Researcher: The target is the NIF system FeS cluster assembly NifU C-terminal domain-containing protein from Flavobacteriales: MSSESLTQKVQEALESIRPFLNRDGGDIELVKIEEHKVWVKFQGNCVGCPMNFSTMKLGVENTIKQFAPEITDVISIEEEE

The starting nanobody, numbered sequentially along its chain, is: QVQLVESGGGLVQPGGSLRLSCAASGFTFSLVIMTWVRQAPGKGPEWIATILFLDYALYDDSTKGRFTISRDNAKNTLYLQMTSLKPEDTALYYCAKNAYYDEKRSEIYYRYRGPGTQVTVSS

Folding the sequences together gives this model.
């Protein structure tokens, strides 16, 4: 699609993941995109999550890159309240 | 370059079973979120199931317990095992990549899909 922005592609990637997170009370937020890097923040408690956090972060990164191949790195902000 | 090709559809009696396949090519298949969608004549697309990285799956309530999504990463193939089929399951079934389901609108969006395989459940 010739007019789709990088931000839109990243947002669509996050939307594809959000239902899995929401089922267990979690969510994910796009913080920013700079220089082909994406910052995300996982939110809420992932009580009963079927996979560990490191695996989820890898899956999110791969998903973002599949929707938006221009993205080189995905950074999660993990330690926030 | 992304290609998705479904197979395994056909005519089946109520209560029967089918296994649908979706052969994928053009990208690395493991860890990609893949989705099954169906569309009956005169209706909009209906989300069926999605498989997440490491084979964690979510299902629409209407088919939960009867349909199972799975995949074989060595063969780059996505599967939908359907059992206890009903006439209302009659639809074109297709797999999709870069898909997401908007629960508020009950709508499925995707960038890529295959041509689909027809499933007809009729006595």

Modeller: All structures and shifts in binding here are computed predictions, with no measurement to confirm them.

Researcher: The first design makes Leu58Phe and Asn98Trp in the binder. Leu58, in CDR2, rests against the target's Pro19, Phe20 and Arg23, and Asn98, in CDR3, against its Phe67. Is the pair beneficial, detrimental or neutral?

Modeller: Strongly detrimental, by prediction. No reliable bound arrangement emerges, so the new contacts are unknown. The larger rings may crowd the target's helices, but neither change can be blamed alone.

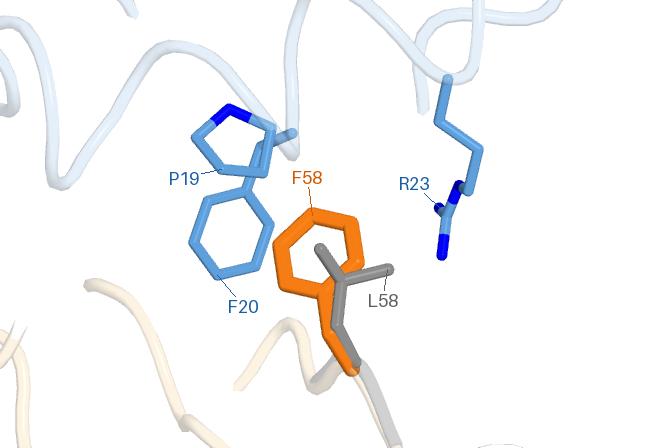
Leu58Phe is overlaid on the earlier pose, with the old side chain gray, the new one orange, and target Pro19, Phe20 and Arg23 blue. In every panel, a dashed line is a polar contact in that particular model; the discussion ignores those that don't recur across predictions.

Researcher: Back on the starting design, Leu54 in CDR2 touches target Thr55, while Ala99 in CDR3 only grazes target Ser16 and Phe67. Do Leu54Glu and Ala99Gln make the association less stable?

Modeller: Yes, it is predicted to be much less stable, and the binder has no dependable placement. Glutamate may be a poor substitute for a nonpolar contact, or glutamine may need more room than alanine leaves.

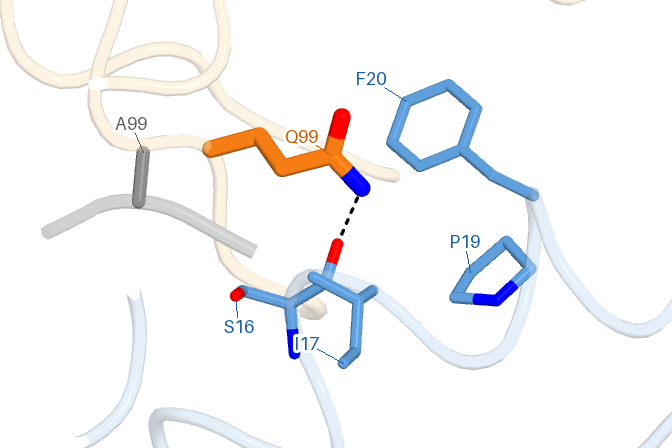
Ala99Gln is shown with target Ser16, Ile17, Pro19 and Phe20.

Researcher: Tyr101 in CDR3 just brushes target Pro19. Is Tyr101Ala better, worse or the same as the running best?

Modeller: Far worse in predicted binding, with no convincing complex. So faint a contact doesn't explain the loss. Perhaps the ring supports the shape of CDR3 itself.

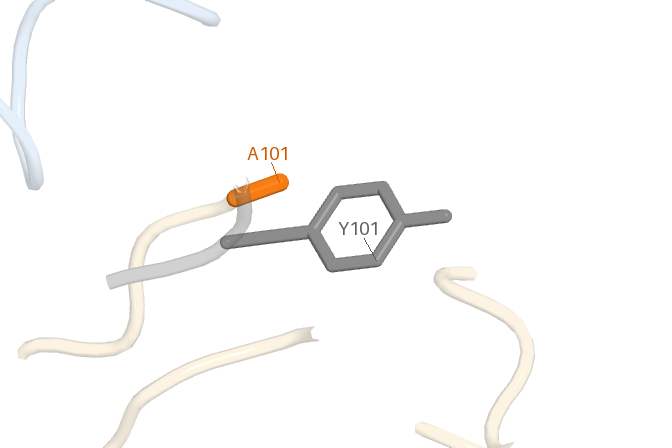
Tyr101Ala is shown with no target residue near enough to draw.

Researcher: Which way does affinity shift with Asn98Tyr alone, replacing the asparagine that lies against target Phe67?

Modeller: Sharply downward, in the prediction. The tyrosine's contacts can't be assigned with confidence. An aromatic ring might seem a natural partner for phenylalanine, but this result and the earlier tryptophan design suggest that the site favors something smaller.

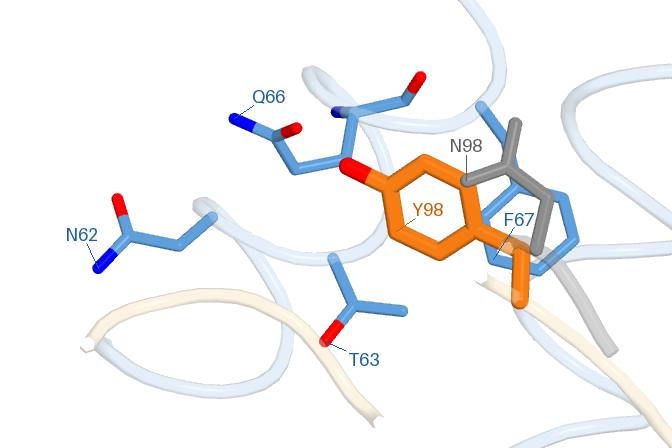
Asn98Tyr is overlaid on the earlier pose beside target Asn62, Thr63, Gln66 and Phe67.

Researcher: Arg111 in CDR3 forms a salt bridge with target Glu12. How would you label Arg111Asn?

Modeller: Highly detrimental to computed binding, leaving no trustworthy pose. Asparagine is shorter and uncharged, so it cannot keep the salt bridge, which plausibly helps position the binder on this acidic part of the target.

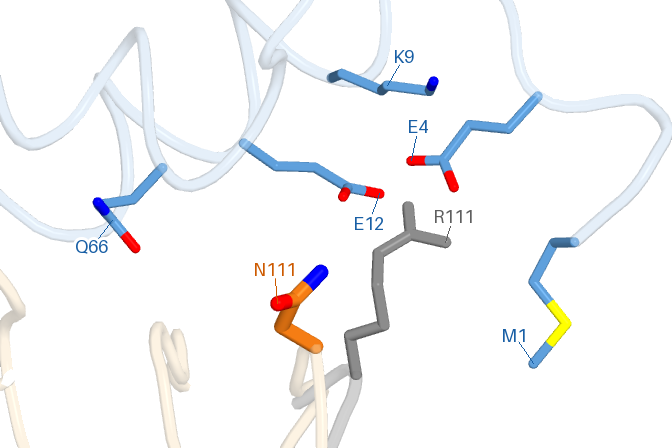
Arg111Asn is overlaid on the earlier pose near target Glu4, Lys9, Glu12 and Gln66.

Researcher: Ile33 in CDR1 sits against target Ser16, and binder Leu54 against target Thr55. Do Ile33Thr and Leu54Arg destabilize the complex?

Modeller: Yes, the modelled association is less stable, and its geometry is uncertain. Both changes replace hydrophobic side chains with more polar ones, which may weaken packing, though their effects can't be separated.

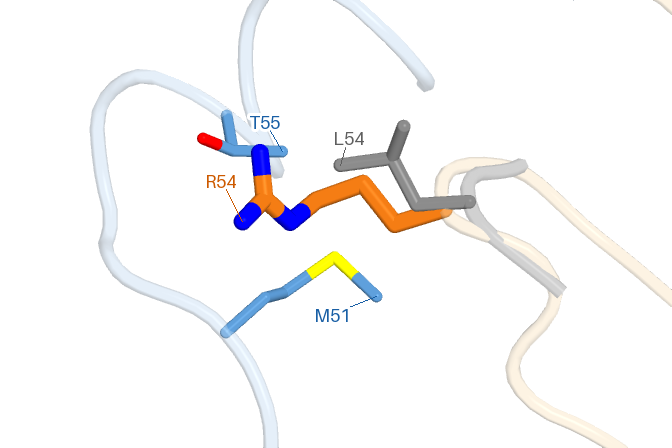
Leu54Arg is overlaid on the earlier pose with target Met51 and Thr55.

Researcher: Val32 in CDR1 contacts target Gln66. How does Val32Asn compare with the running best, which is still the starting design?

Modeller: It is predicted to bind better and becomes the running best. Asn32 keeps the contact with target Gln66 and adds a hydrogen bond to it. Valine's side chain cannot make that bond, so pairing two amides probably accounts for the gain.

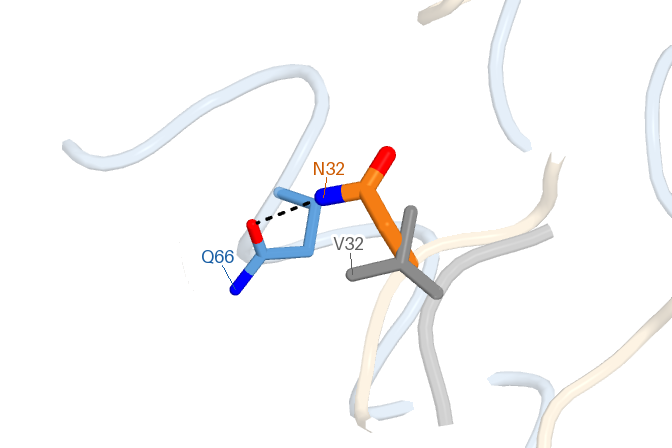
Val32Asn is shown beside target Gln66.

Researcher: With Asn32 kept, the next design adds Leu52Asp and Phe53Trp in CDR2. Leu52 leans on target Phe20, and Phe53 on target Gly59. In which direction does affinity move?

Modeller: Upward, by prediction, and both changes carry forward. Asp52 still touches target Phe20. Trp53 spreads across target Ile17, Met56, Gly59 and Val60 and hydrogen-bonds to the backbone of Thr55. The larger ring likely fills the space beside glycine more fully, although its contribution isn't isolated.

Nearby contacts shift too. Binder Leu31 now touches target Asn62 and bonds to it through its own backbone, and binder Ile33 reaches target Ile17. Meanwhile, binder Asn32 loses its hold on target Gln66, and binder Tyr56 leaves target Met51.

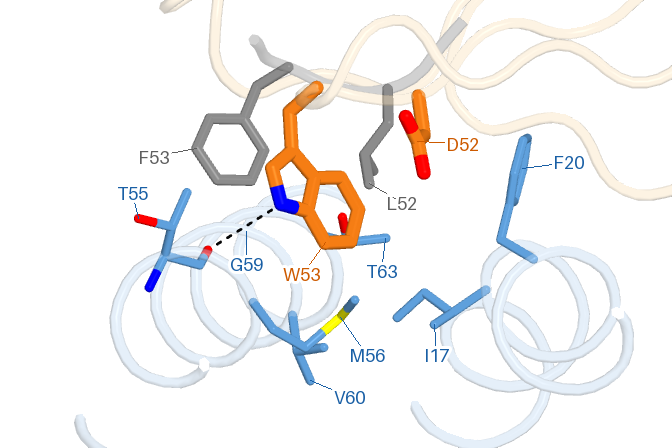
Phe53Trp and Leu52Asp are shown among target Ile17, Phe20, Thr55, Met56, Gly59, Val60 and Thr63.

Researcher: In this running best, Leu54 touches target Thr55, while Asn98 lies against target Gln66 and Phe67 and hydrogen-bonds to the Gln66 backbone. Are Leu54Tyr and Asn98Glu together beneficial, detrimental or neutral?

Modeller: Very detrimental, as modelled. Tyr54 touches target Thr55 and Met56 and bonds to the backbones of Asn52 and Met56, but Glu98 retains only target Phe67. Binder Trp53 loses its bond to target Thr55 and its contact with Met56, and binder Tyr100 loses its bond to target Glu12. The new bonds apparently fail to make up for the disturbed ones.

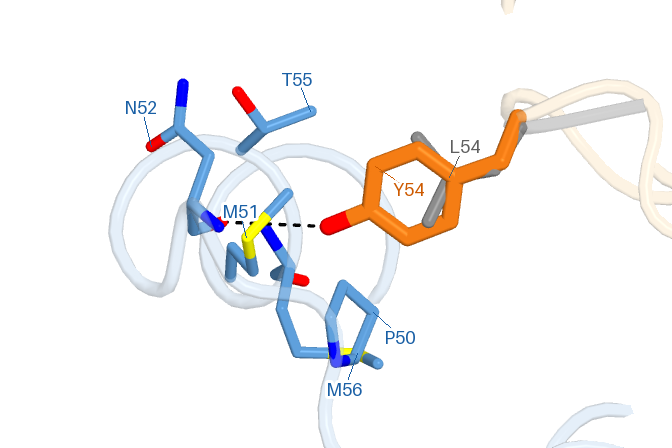
Leu54Tyr is shown with target Pro50, Met51, Asn52, Thr55 and Met56.

Researcher: Tyr56 in CDR2 meets target Phe20 and Arg23. Tyr100 in CDR3 lies along target Glu12, Glu15 and Ser16, hydrogen-bonding to Glu12. Do Tyr56Ala and Tyr100Leu make the association less stable?

Modeller: No, it is predicted to become more stable, making this the running best. Ala56 still touches target Phe20, and Leu100 keeps the tyrosine's neighbors without the hydrogen bond. The contacts don't explain the gain, though smaller side chains may settle more easily against the helix.

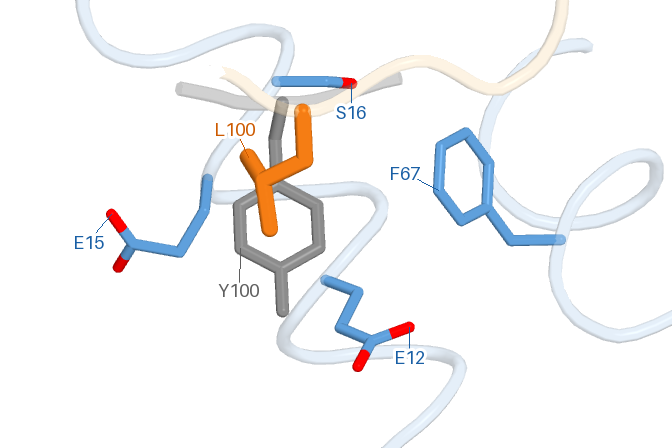
Tyr100Leu is shown with target Glu12, Glu15, Ser16 and Phe67.

Researcher: Binder Asp52 touches target Phe20, and binder Leu58 covers target Pro19, Phe20 and Arg23. Is a design with Asp52Ile and Leu58Glu better, worse or the same?

Modeller: Much worse by prediction, with no credible docking. Glutamate could in principle pair with target Arg23, but it puts a charge against nonpolar Pro19 and Phe20. Since binder position 52 accommodates leucine in earlier designs, Leu58Glu is the likelier cause, though that is an inference.

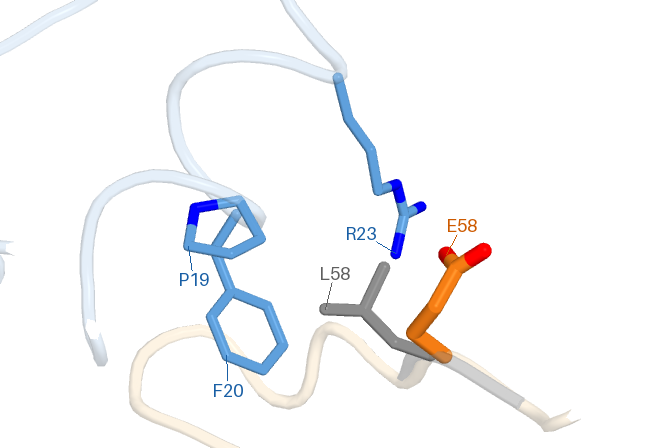
Leu58Glu is overlaid on the earlier pose beside target Pro19, Phe20 and Arg23.

Researcher: Asn98Tyr comes up again, now on the running best, where the asparagine contacts target Gln66 and Phe67 and bonds to the Gln66 backbone. Where does affinity go?

Modeller: Expected affinity drops steeply again, and the binder can't be placed reliably. The same result in two backgrounds strengthens the idea that tyrosine fits this position poorly.

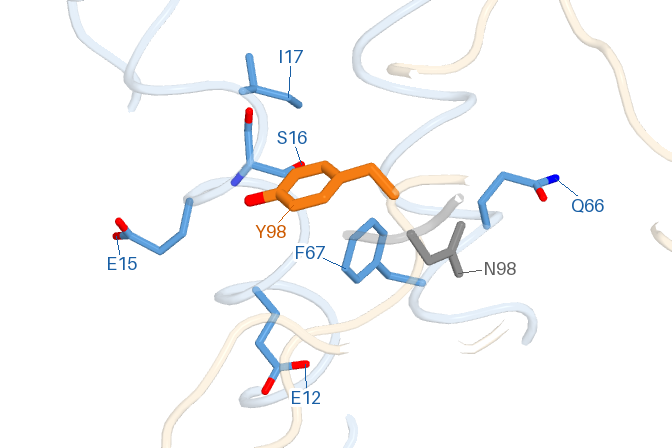
Asn98Tyr is overlaid on the earlier pose near target Glu12, Ser16, Gln66 and Phe67.

Researcher: Thr50 in CDR2 touches target Phe20. Binder Trp53 contacts target Ile17, Met56, Gly59 and Val60 and bonds to the Thr55 backbone. Which label fits Thr50Glu with Trp53Tyr?

Modeller: Severely detrimental in the prediction, with no clear binding mode. Glutamate may bury a charge beside target Phe20, and tyrosine may not reproduce the tryptophan's broad packing and bond geometry. Either or both could be responsible.

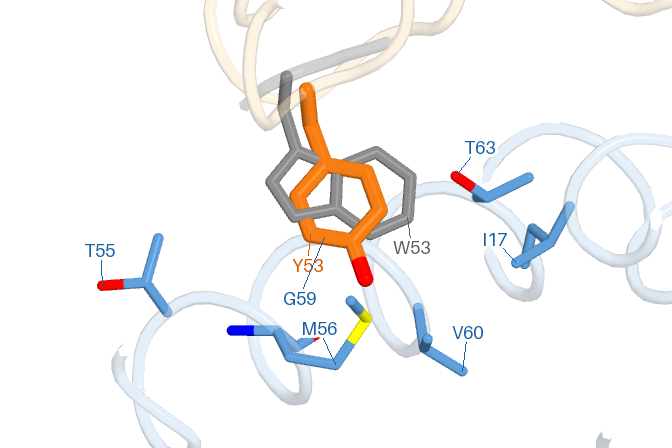
Trp53Tyr is overlaid on the earlier pose among target Ile17, Thr55, Met56, Gly59, Val60 and Thr63.

Researcher: Ala57 in CDR2 hydrogen-bonds through its backbone to target Arg23. Does Ala57Lys loosen the association?

Modeller: Yes, computed stability falls. The backbone bond survives, so the contacts offer no explanation. One possibility is repulsion between the new lysine and the target's positively charged Arg23.

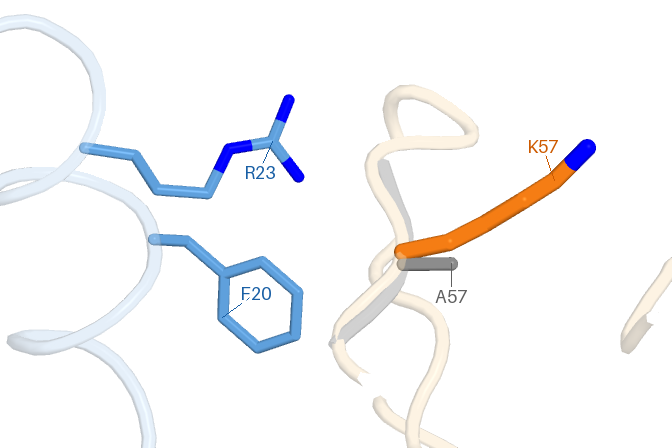
Ala57Lys is shown with target Phe20 and Arg23.

Researcher: Binder Ala56 touches target Phe20, and binder Arg111 now makes its salt bridge with target Glu4. How does Ala56Tyr with Arg111Leu compare with the running best?

Modeller: Predicted binding is worse. Tyr56 touches target Phe20, and Leu111 settles against target Gln66 and Phe67. The salt bridge is gone, as is binder Asn98's bond to the target Gln66 backbone. Those polar losses may outweigh the new packing, though restoring the tyrosine could also contribute.

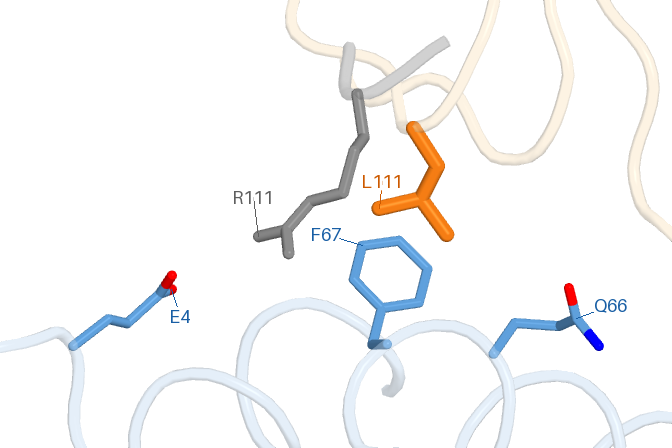
Arg111Leu is shown with target Glu4, Gln66 and Phe67.

Researcher: Binder Leu54 still rests on target Thr55, and binder Asn98 on target Gln66 and Phe67, with its bond to the backbone. Which way do Leu54Asp and Asn98Asp shift affinity?

Modeller: Far downward, as computed. Asp54 touches target Asn52 instead of Thr55, and Asp98 keeps only target Phe67. Binder Arg111 gains a bond to the target Phe67 backbone, but binder Trp53 loses its bond to target Thr55. Aspartate matches asparagine in size yet lacks its hydrogen-bond donor, so small size alone may not suffice at position 98. The change at 54 may share the blame.

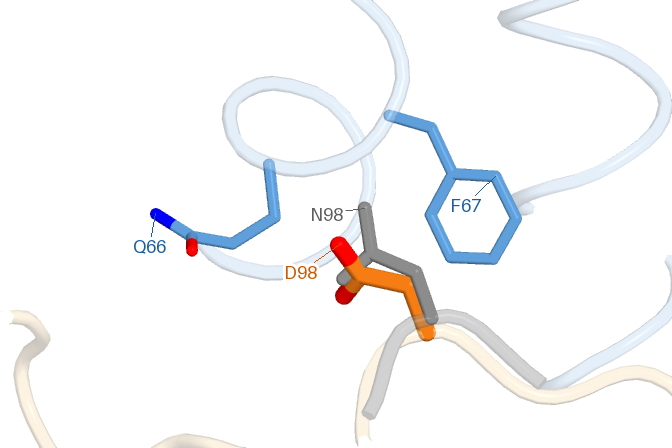
Asn98Asp is shown beside target Gln66 and Phe67.

Researcher: Which design is best overall?

Modeller: The one carrying Val32Asn, Leu52Asp, Phe53Trp, Tyr56Ala and Tyr100Leu. It is predicted to bind far better than the start, with a confidently modelled interface: QVQLVESGGGLVQPGGSLRLSCAASGFTFSLNIMTWVRQAPGKGPEWIATIDWLDAALYDDSTKGRFTISRDNAKNTLYLQMTSLKPEDTALYYCAKNALYDEKRSEIYYRYRGPGTQVTVSS

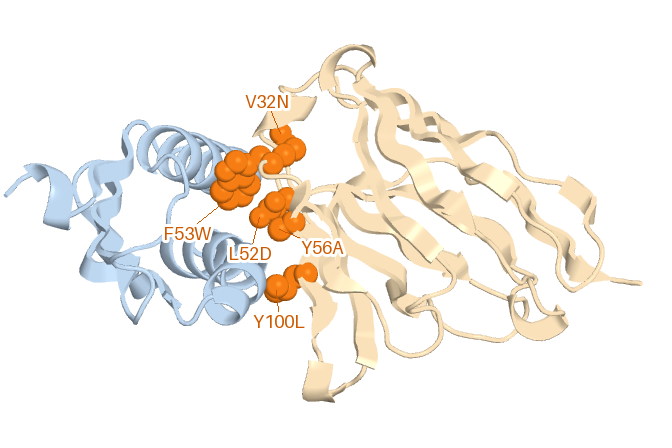
The whole final complex shows the target in pale blue and the binder in pale orange, with side chains that differ from the start as orange spheres.

Researcher: What does this target want from a binder?

Modeller: The predictions favor nonpolar packing on its helices, secured by well-placed polar groups. Tryptophan at binder position 53 covers the patch around target Gly59 and bonds to the backbone, with leucine at 54 beside target Thr55. Binder Ile33, Thr50, Asp52, Ala56 and Leu58 surround target Phe20, and binder Leu100 lies along target Glu12, Glu15 and Ser16.

Among polar groups, they favor a compact, neutral amide at binder position 98, against target Gln66 and Phe67, and arginine at 111 within reach of a target glutamate. Binder Lys97 bonds to target Gln66, while the backbones of binder Leu31 and Ala57 bond to target Asn62 and Arg23, respectively. Asparagine at 32 helps when introduced, although its contact doesn't persist.

The clearest things to avoid in the binder, each seen alone, are tyrosine at 98, lysine at 57, asparagine at 111 and alanine at 101, even though Tyr101 hardly meets the target. Paired changes also argue, less directly, against charge at 54 and acidic side chains at 50, 58 or 98.